Client: What stands out on this target is a lysine sitting among mostly greasy helical neighbours. The target is CsoR, a repressor that lets go of DNA when it binds copper. Here are the two chains.
Target, CsoR from Bacillales: MVLHSEKDNGSTGGETGIAPLASADAGTSCHTHTRDDDTERRSHHSDKVKNNLISRLNRIEGQIRGVKGMIEKDTYCDDVLNQIAAVQSALNSVGKLLLEGHMKSCVIERIQEGDTDVIDELLVTVNKLMK
Starting minibinder: QESEEEVKREKREILEAIKEMLRTHEEQGGDPVHALIEAKRLISKLKKYSKAELALFFVELLLEVFKEEEEEEEEEEEERRRRRRRRRQ

This is the structural model for those sequences.
């Protein structure tokens, strides 16, 4: 019977005070990896969000191919620019949805593990998206 | 000290006040990222909460801001579609 406890440093009280044996940052692997299997195990709603994002990206691919075709045909620039604006709006929406999922999962998890510096990283990302 | 319900009410009130500050800043043409940095700074001054609690509070603020922006964008898109349909008819 292995007792592994991790006490939250300075976080909200009362939740986990009993069992987990503290190991120093044993769970920090998520910030060093490109893939997170724990995310997939919560999958029905996560898969629905992923499929929605992929569907949006597939549509954006088609819109970009459409822009390329318009340029090849010497389409009036204002019409091309309007399509580019639609692509930009669609990508922005995908980015906001991804950031929302990131905040609800990885960012909250890192804060609960005592890493509040993730907030500064988050603001850098928000700045890139909101330009 | 404070009951759980009182804490939730206080956090909601602070959150709404900060959202109003952000809305006013946007109306004056301010930089939205600068306003978020100021909101983070104001939240960090709430010394009766831990650092983790304040960080989670800021995440909640951001999630609500993005949700409201998405709703506004959907309303504007619907209005544009209605105008185009009426004009073409």
How does the binder treat that lysine, and what else does it hold?

Consultant: The lysine is the target's Lys96, and the binder's Glu69 and Glu73 both form salt bridges with it. Around it, helix 3 of the binder lays Leu56, Phe58, Val59, Leu62, Leu63 and Phe66 against target residues such as Ile108, Ile111, Leu99 and Met103. Helix 2 adds Pro32, Val33 and Lys40, the last paired with the target's Asp120. One awkward spot is the binder's Glu70, close to the target's Glu100, with like charges facing. Every structure and every verdict here comes from computation; nobody has measured any of it.

Client: The first step makes two swaps in helix 3, Ala52Asn and Ala55Tyr. Ala55 touches the target's Ile111, Thr116 and Ile119, while Ala52 only grazes the first two. What happens?

Consultant: Computed binding goes down, and the start remains the running best. The model no longer places the complex with confidence, so there are no new contacts to read. Asn52 brings polarity towards Ile111 and Tyr55 brings a lot of bulk; either may be the cause, and the pair can't be separated.

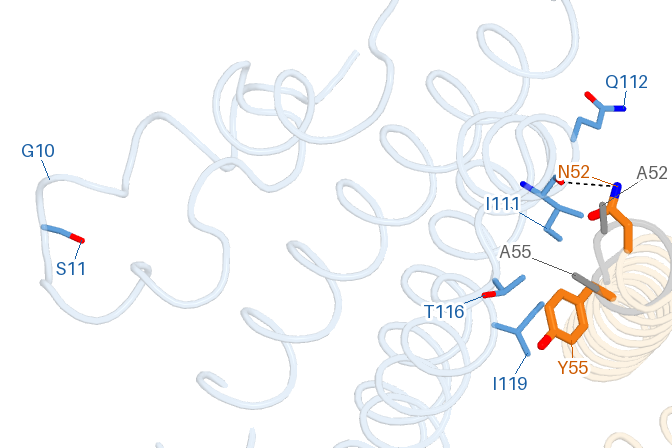
Ala55Tyr and Ala52Asn beside the target's Ile111, Thr116 and Ile119, with the old side chains in gray, the new in orange and the target in blue. The close-ups each come from a single predicted structure, whose polar contacts are dashed; the description keeps to bonds found in a majority of the models.

Client: Next, Leu62Phe alone. Leu62 lies mid-helix 3 against the target's Met103 and Leu122. Does an aromatic ring suit that greasy pair?

Consultant: Computed binding goes down, so Leu62 stays. The leucine's contacts give way to a pose the model doesn't trust. Phenylalanine is just as greasy but larger, so a poor fit within this particular arrangement is a reasonable guess.

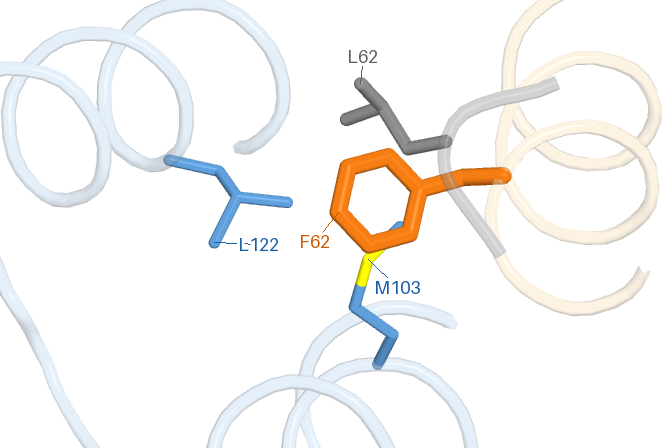
Leu62Phe beside the target's Met103 and Leu122.

Client: Then Glu73Thr, which takes away one of the two acids paired with the target's Lys96.

Consultant: Computed binding holds level, and the swap isn't carried forward. Thr73 finds no lasting partner, and Glu69 loses its salt bridge to Lys96 as well. In exchange, Glu70 is no longer close to the target's Glu100, Glu68 touches Ser93 and Leu97, and Phe66 trades Met103 for Met130. Perhaps the relief of like charges and the new contacts offset the lost pairing.

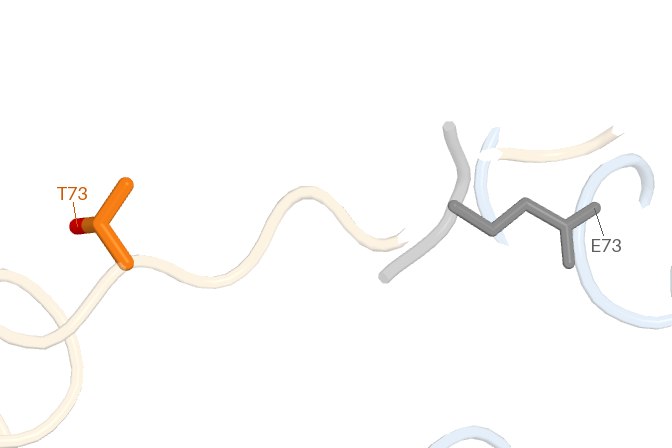
Glu73Thr, with the old binder laid onto the new pose and no target residue near enough to draw.

Client: The next step pairs Leu36Ile in helix 2 with Phe66His in helix 3. Leu36 lightly touches the target's Leu123 and Val126; Phe66 rests on Leu99, Met103 and Val126.

Consultant: Down goes computed binding, and both originals stay. The pose is uncertain, so neither new side chain can be assigned a contact. Histidine is more polar than phenylalanine and probably suits that greasy patch less well, whereas Leu36Ile is a mild change. Still, the two were never tried apart here.

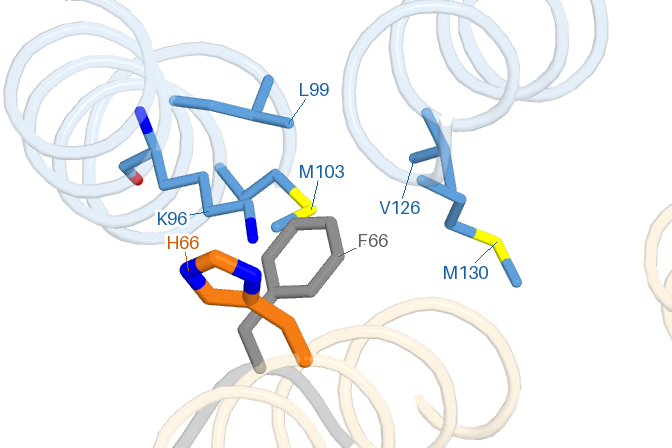
Phe66His beside the target's Leu99, Met103 and Val126.

Client: Leu56Val is a single, small trim in helix 3, where Leu56 meets the target's Ile108 and Ile111. Can so little matter?

Consultant: It does: computed binding goes down, and Leu56 is kept. Being the only swap, it carries the blame alone. Valine is shorter, so it likely fills the space against the two isoleucines less well, though the new pose is too unsure to confirm that.

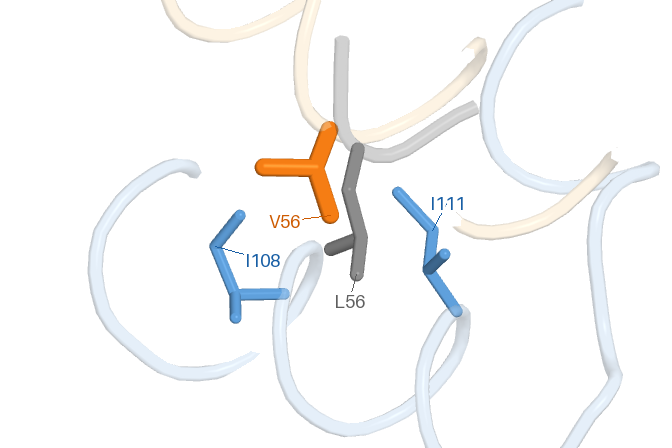
Leu56Val beside the target's Ile108 and Ile111.

Client: Now Leu63Phe with Glu69Asp, both in helix 3. Leu63 touches the target's Glu100, Met103 and Lys104, and Glu69 pairs with Lys96.

Consultant: This step sends computed binding down, leaving the running best unchanged. No reliable pose emerges. The bulkier ring may crowd its site, or the shorter acid may reach Lys96 less easily; the step can't say which.

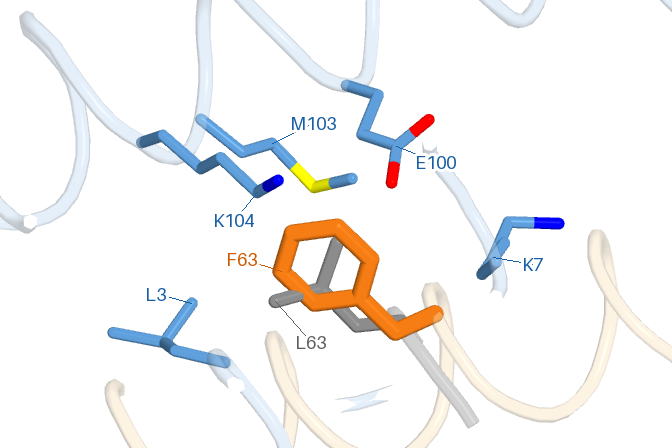
Leu63Phe beside the target's Glu100, Met103 and Lys104.

Client: Val33Ile in helix 2 comes with Glu53Arg in helix 3. Val33 sits on the target's Asn127 and Met130, while Glu53 touches nothing.

Consultant: Computed binding stays put, and neither swap is kept. Ile33 leans on Val126 and Asn127, giving up Met130, and Arg53 has no more contact than Glu53 had. One greasy side chain replacing another of similar size plausibly changes little.

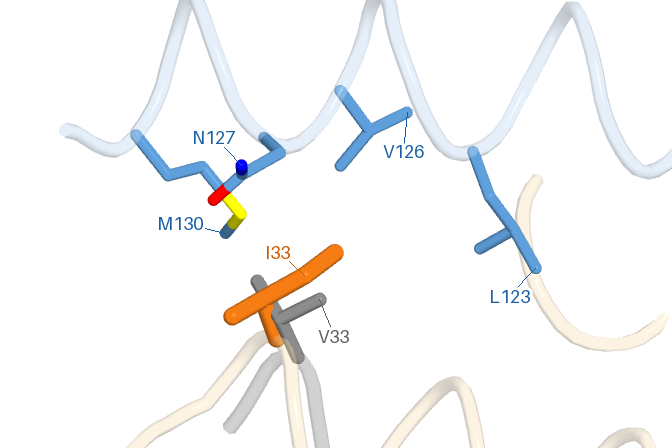
Val33Ile beside the target's Val126, Asn127 and Met130.

Client: Ala55Met revisits the spot facing the target's Ile111, Thr116 and Ile119, this time with a long, flexible side chain and no companion swap.

Consultant: No real change in computed binding, so Ala55 remains. Met55 touches the same three residues as the alanine. The extra length seems to be tolerated but wins no new partner.

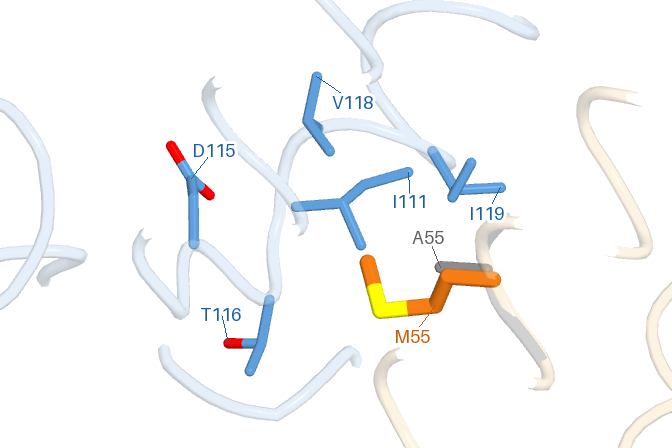
Ala55Met beside the target's Ile111, Thr116 and Ile119.

Client: Val59Tyr and Phe66Ile come together in helix 3. Val59 meets the target's Ile108, and Phe66 covers Leu99, Met103 and Val126.

Consultant: Computed binding goes down, and both swaps are dropped. Again the model can't settle on a pose. Tyrosine is much larger than valine and carries a polar group, which makes it a plausible suspect beside Ile108, but Phe66Ile can't be cleared.

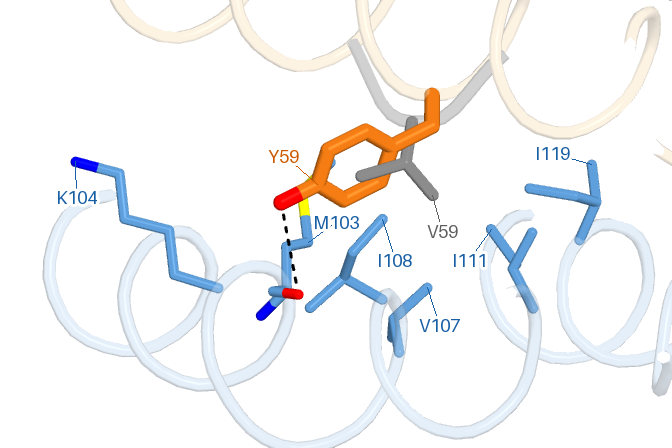
Val59Tyr beside the target's Ile108, Met103 and Ile111.

Client: Pro32Leu is a lone swap in helix 2, where Pro32 rests on the target's Met130.

Consultant: Computed binding is about even, and Pro32 is retained. Leu32 loses touch with Met130, but Phe66 picks that methionine up, and Glu70 moves out of range of the target's Glu100. Those shifts may balance the loss.

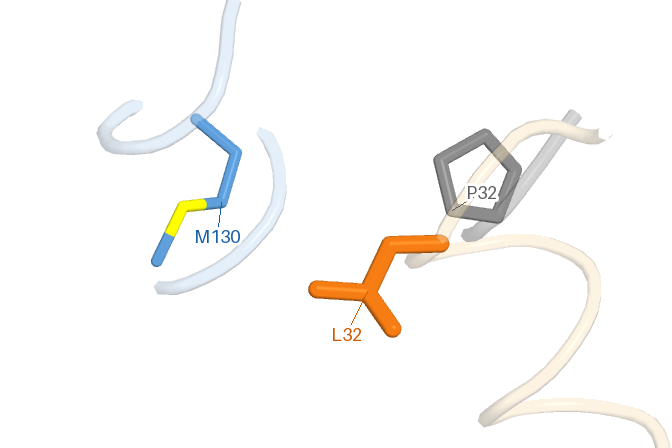
Pro32Leu beside the target's Met130.

Client: Asp31Arg reverses a charge in the loop before helix 2, where Asp31 touches nothing. With it comes Ala52Val, at the helix 3 position that grazes the target's Ile111 and Thr116.

Consultant: Up goes computed binding, and both swaps carry forward into a new running best. Arg31 hydrogen-bonds to the backbone of the target's Lys131, Val52 settles on Ile111, and Phe66 adds Met130. A long polar side chain in the loop and a greasier one facing Ile111 both make chemical sense, but their shares of the gain are unknown.

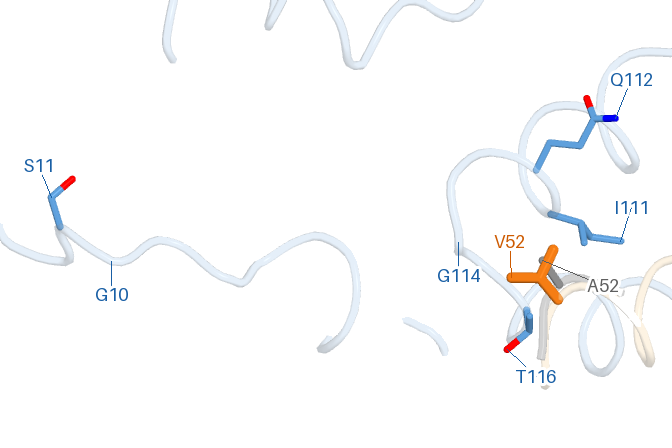
Ala52Val beside the target's Ile111 and Thr116.

Client: On that design, Val33Ala trims helix 2 where Val33 now touches only the target's Asn127.

Consultant: Computed binding barely shifts, if at all, and Val33 stays. Ala33 keeps the contact with Asn127, which probably explains why the smaller side chain costs so little.

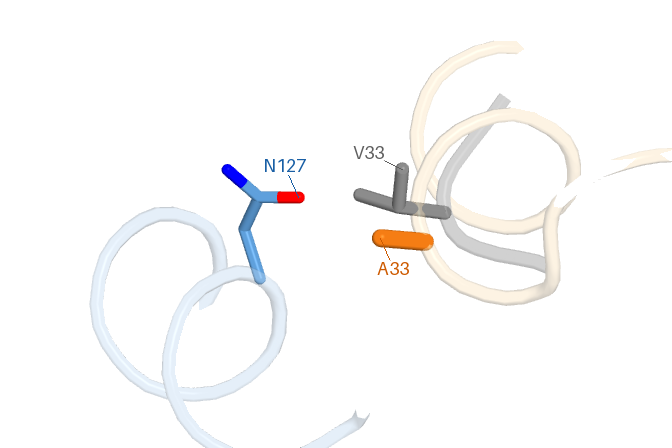
Val33Ala beside the target's Asn127, with the old binder laid onto the new pose.

Client: Phe66Leu swaps a ring for a smaller greasy side chain. Phe66 currently covers the target's Leu99, Met103 and Met130.

Consultant: Computed binding goes up, and Leu66 joins the running best. It keeps Leu99 and Met130 and trades Met103 for Lys96. Leucine preserves the greasy character, but the contacts alone don't show why it should do better.

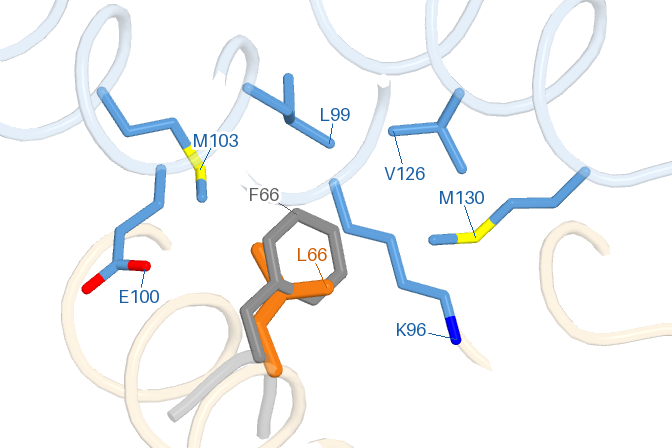
Phe66Leu beside the target's Lys96, Leu99 and Met130.

Client: Leu62Phe returns, now in a binder that has Arg31, Val52 and Leu66. Leu62 still touches the target's Met103 and Leu122.

Consultant: This time computed binding goes up, and Phe62 is carried forward. It holds Met103 and Leu122 and adds Leu99 and Val126. Arg31 now bonds to the backbone of Asn127, and Val33 gains Leu123, while Ala55 loses Ile119 and Phe58 loses Leu123. The smaller Leu66 may leave room for the ring, though the other carried swaps also differ from the first attempt.

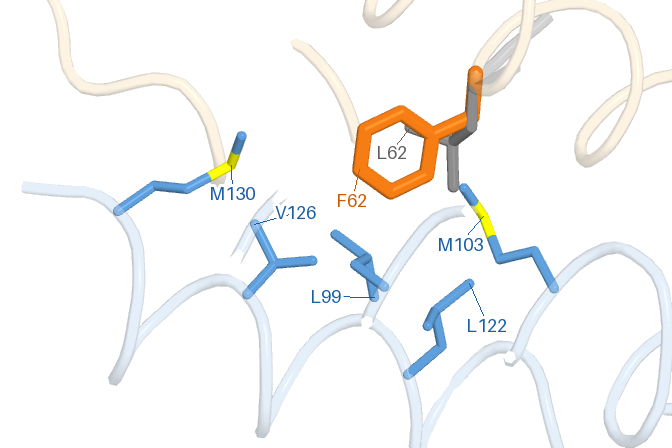
Leu62Phe beside the target's Leu99, Met103, Leu122 and Val126.

Client: Arg31Lys keeps the loop's positive charge, and Glu69Met removes an acid facing the target's Lys96. Arg31 hydrogen-bonds to Asn127, both backbone and side chain, despite lying near the like-charged Lys131.

Consultant: Computed binding goes down a long way, and both swaps are rejected. Lys31 loses the bonds to Asn127 and rests on Lys131 instead; Met69 only brushes Lys96 and Met130. Pro32, Val33 and Leu36 each lose a contact too. Losing the hydrogen bonds and the salt bridge together fits a large drop, but not how to divide it.

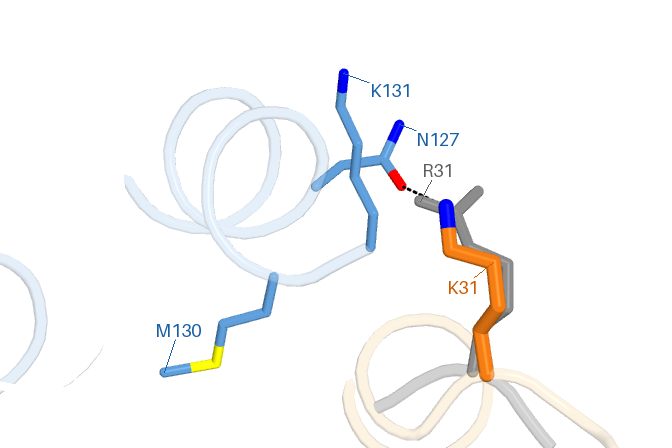
Arg31Lys beside the target's Asn127, Met130 and Lys131.

Client: Phe58Lys puts a charge in helix 3 where Phe58 rests on the target's Ile119.

Consultant: Computed binding falls far, and Phe58 stays. This swap stands alone, so the loss is its own. A charged side chain is a poor match for greasy Ile119, and the model finds no dependable pose.

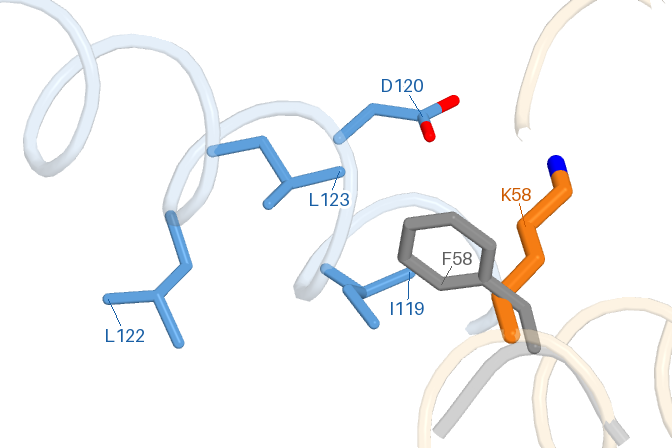
Phe58Lys beside the target's Ile119, Leu122 and Leu123.

Client: Leu22Val in helix 1 and Leu46His in a loop both sit away from the target. Can they matter?

Consultant: They can: computed binding goes up, and both are carried forward. Neither position touches the target before or after, and Leu36 even loses Leu123. The contacts don't explain the gain, nor which swap brings it.

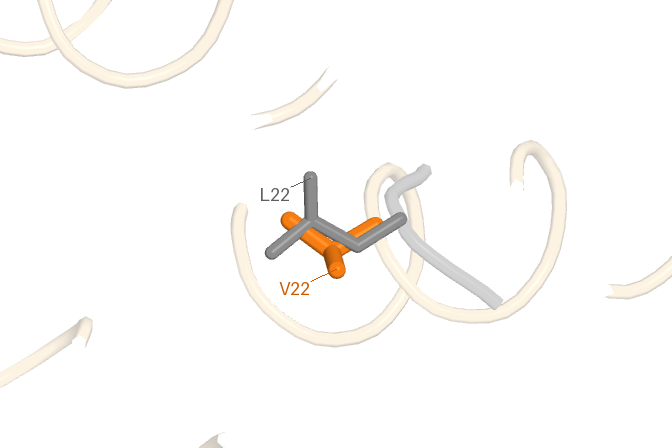
Leu22Val, with no target residue near enough to draw.

Client: Glu16Pro in helix 1 and Tyr49Leu in a loop are also off the interface.

Consultant: Computed binding goes down sharply, and neither is kept. The only contact lost is Pro32 on the target's Met130. Proline tends to disrupt helices, so Glu16Pro may disturb the binder's own fold, but Tyr49Leu came with it.

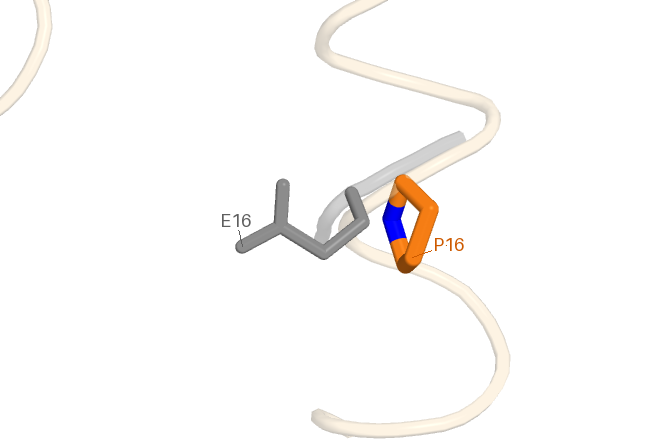
Glu16Pro, with the old binder laid onto the new pose and no target residue near enough to draw.

Client: Which design stands as the best overall, and what does this target want?

Consultant: The best is the running best with Leu22Val, Asp31Arg, Leu46His, Ala52Val, Leu62Phe and Phe66Leu. Its computed binding is far above the start's, and its pose is predicted with confidence.
Final design: QESEEEVKREKREILEAIKEMVRTHEEQGGRPVHALIEAKRLISKHKKYSKVELALFFVELFLEVLKEEEEEEEEEEEERRRRRRRRRQ

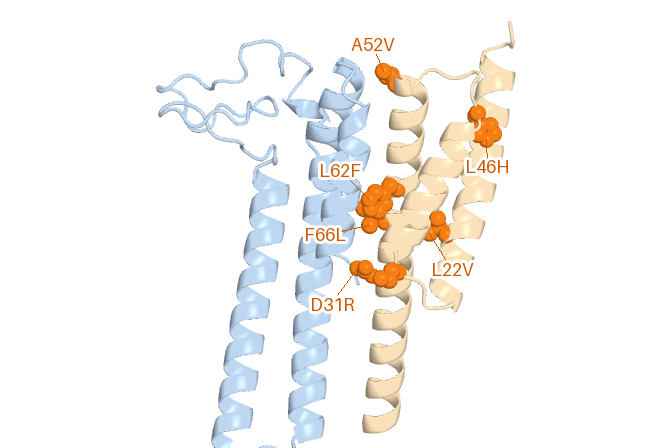
The whole final complex, target in pale blue and binder in pale orange, with the side chains that differ from the start as orange spheres.

Client: And the lessons?

Consultant: The predictions favor a greasy helix 3. Leucine at 56 suits the target's Ile108 and Ile111, and even valine is worse there. Position 58 wants phenylalanine rather than a charge against Ile119. Position 66 does best with leucine; histidine and isoleucine did worse, though each had a companion swap. Phenylalanine at 62 helps only in the later background, so a swap's value depends on its neighbours.

Position 55 accepts alanine or methionine, while 52 seems to prefer valine to a polar side chain, though both its swaps came in pairs. In helix 2, positions 32 and 33 are forgiving. Arginine at 31 is favored for its bonds to Asn127, with its exact share unproven.

For Lys96, keep acids within reach. Glu73 proved dispensable in the starting design, and both changes at Glu69 accompanied losses without being isolated. Lys40, paired with Asp120, is worth keeping but untested, as is relieving Glu70 beside Glu100. Avoid polar or charged side chains against the isoleucines, and be wary of proline within a helix. Positions off the interface deserve care too, since swaps there moved the predictions both ways.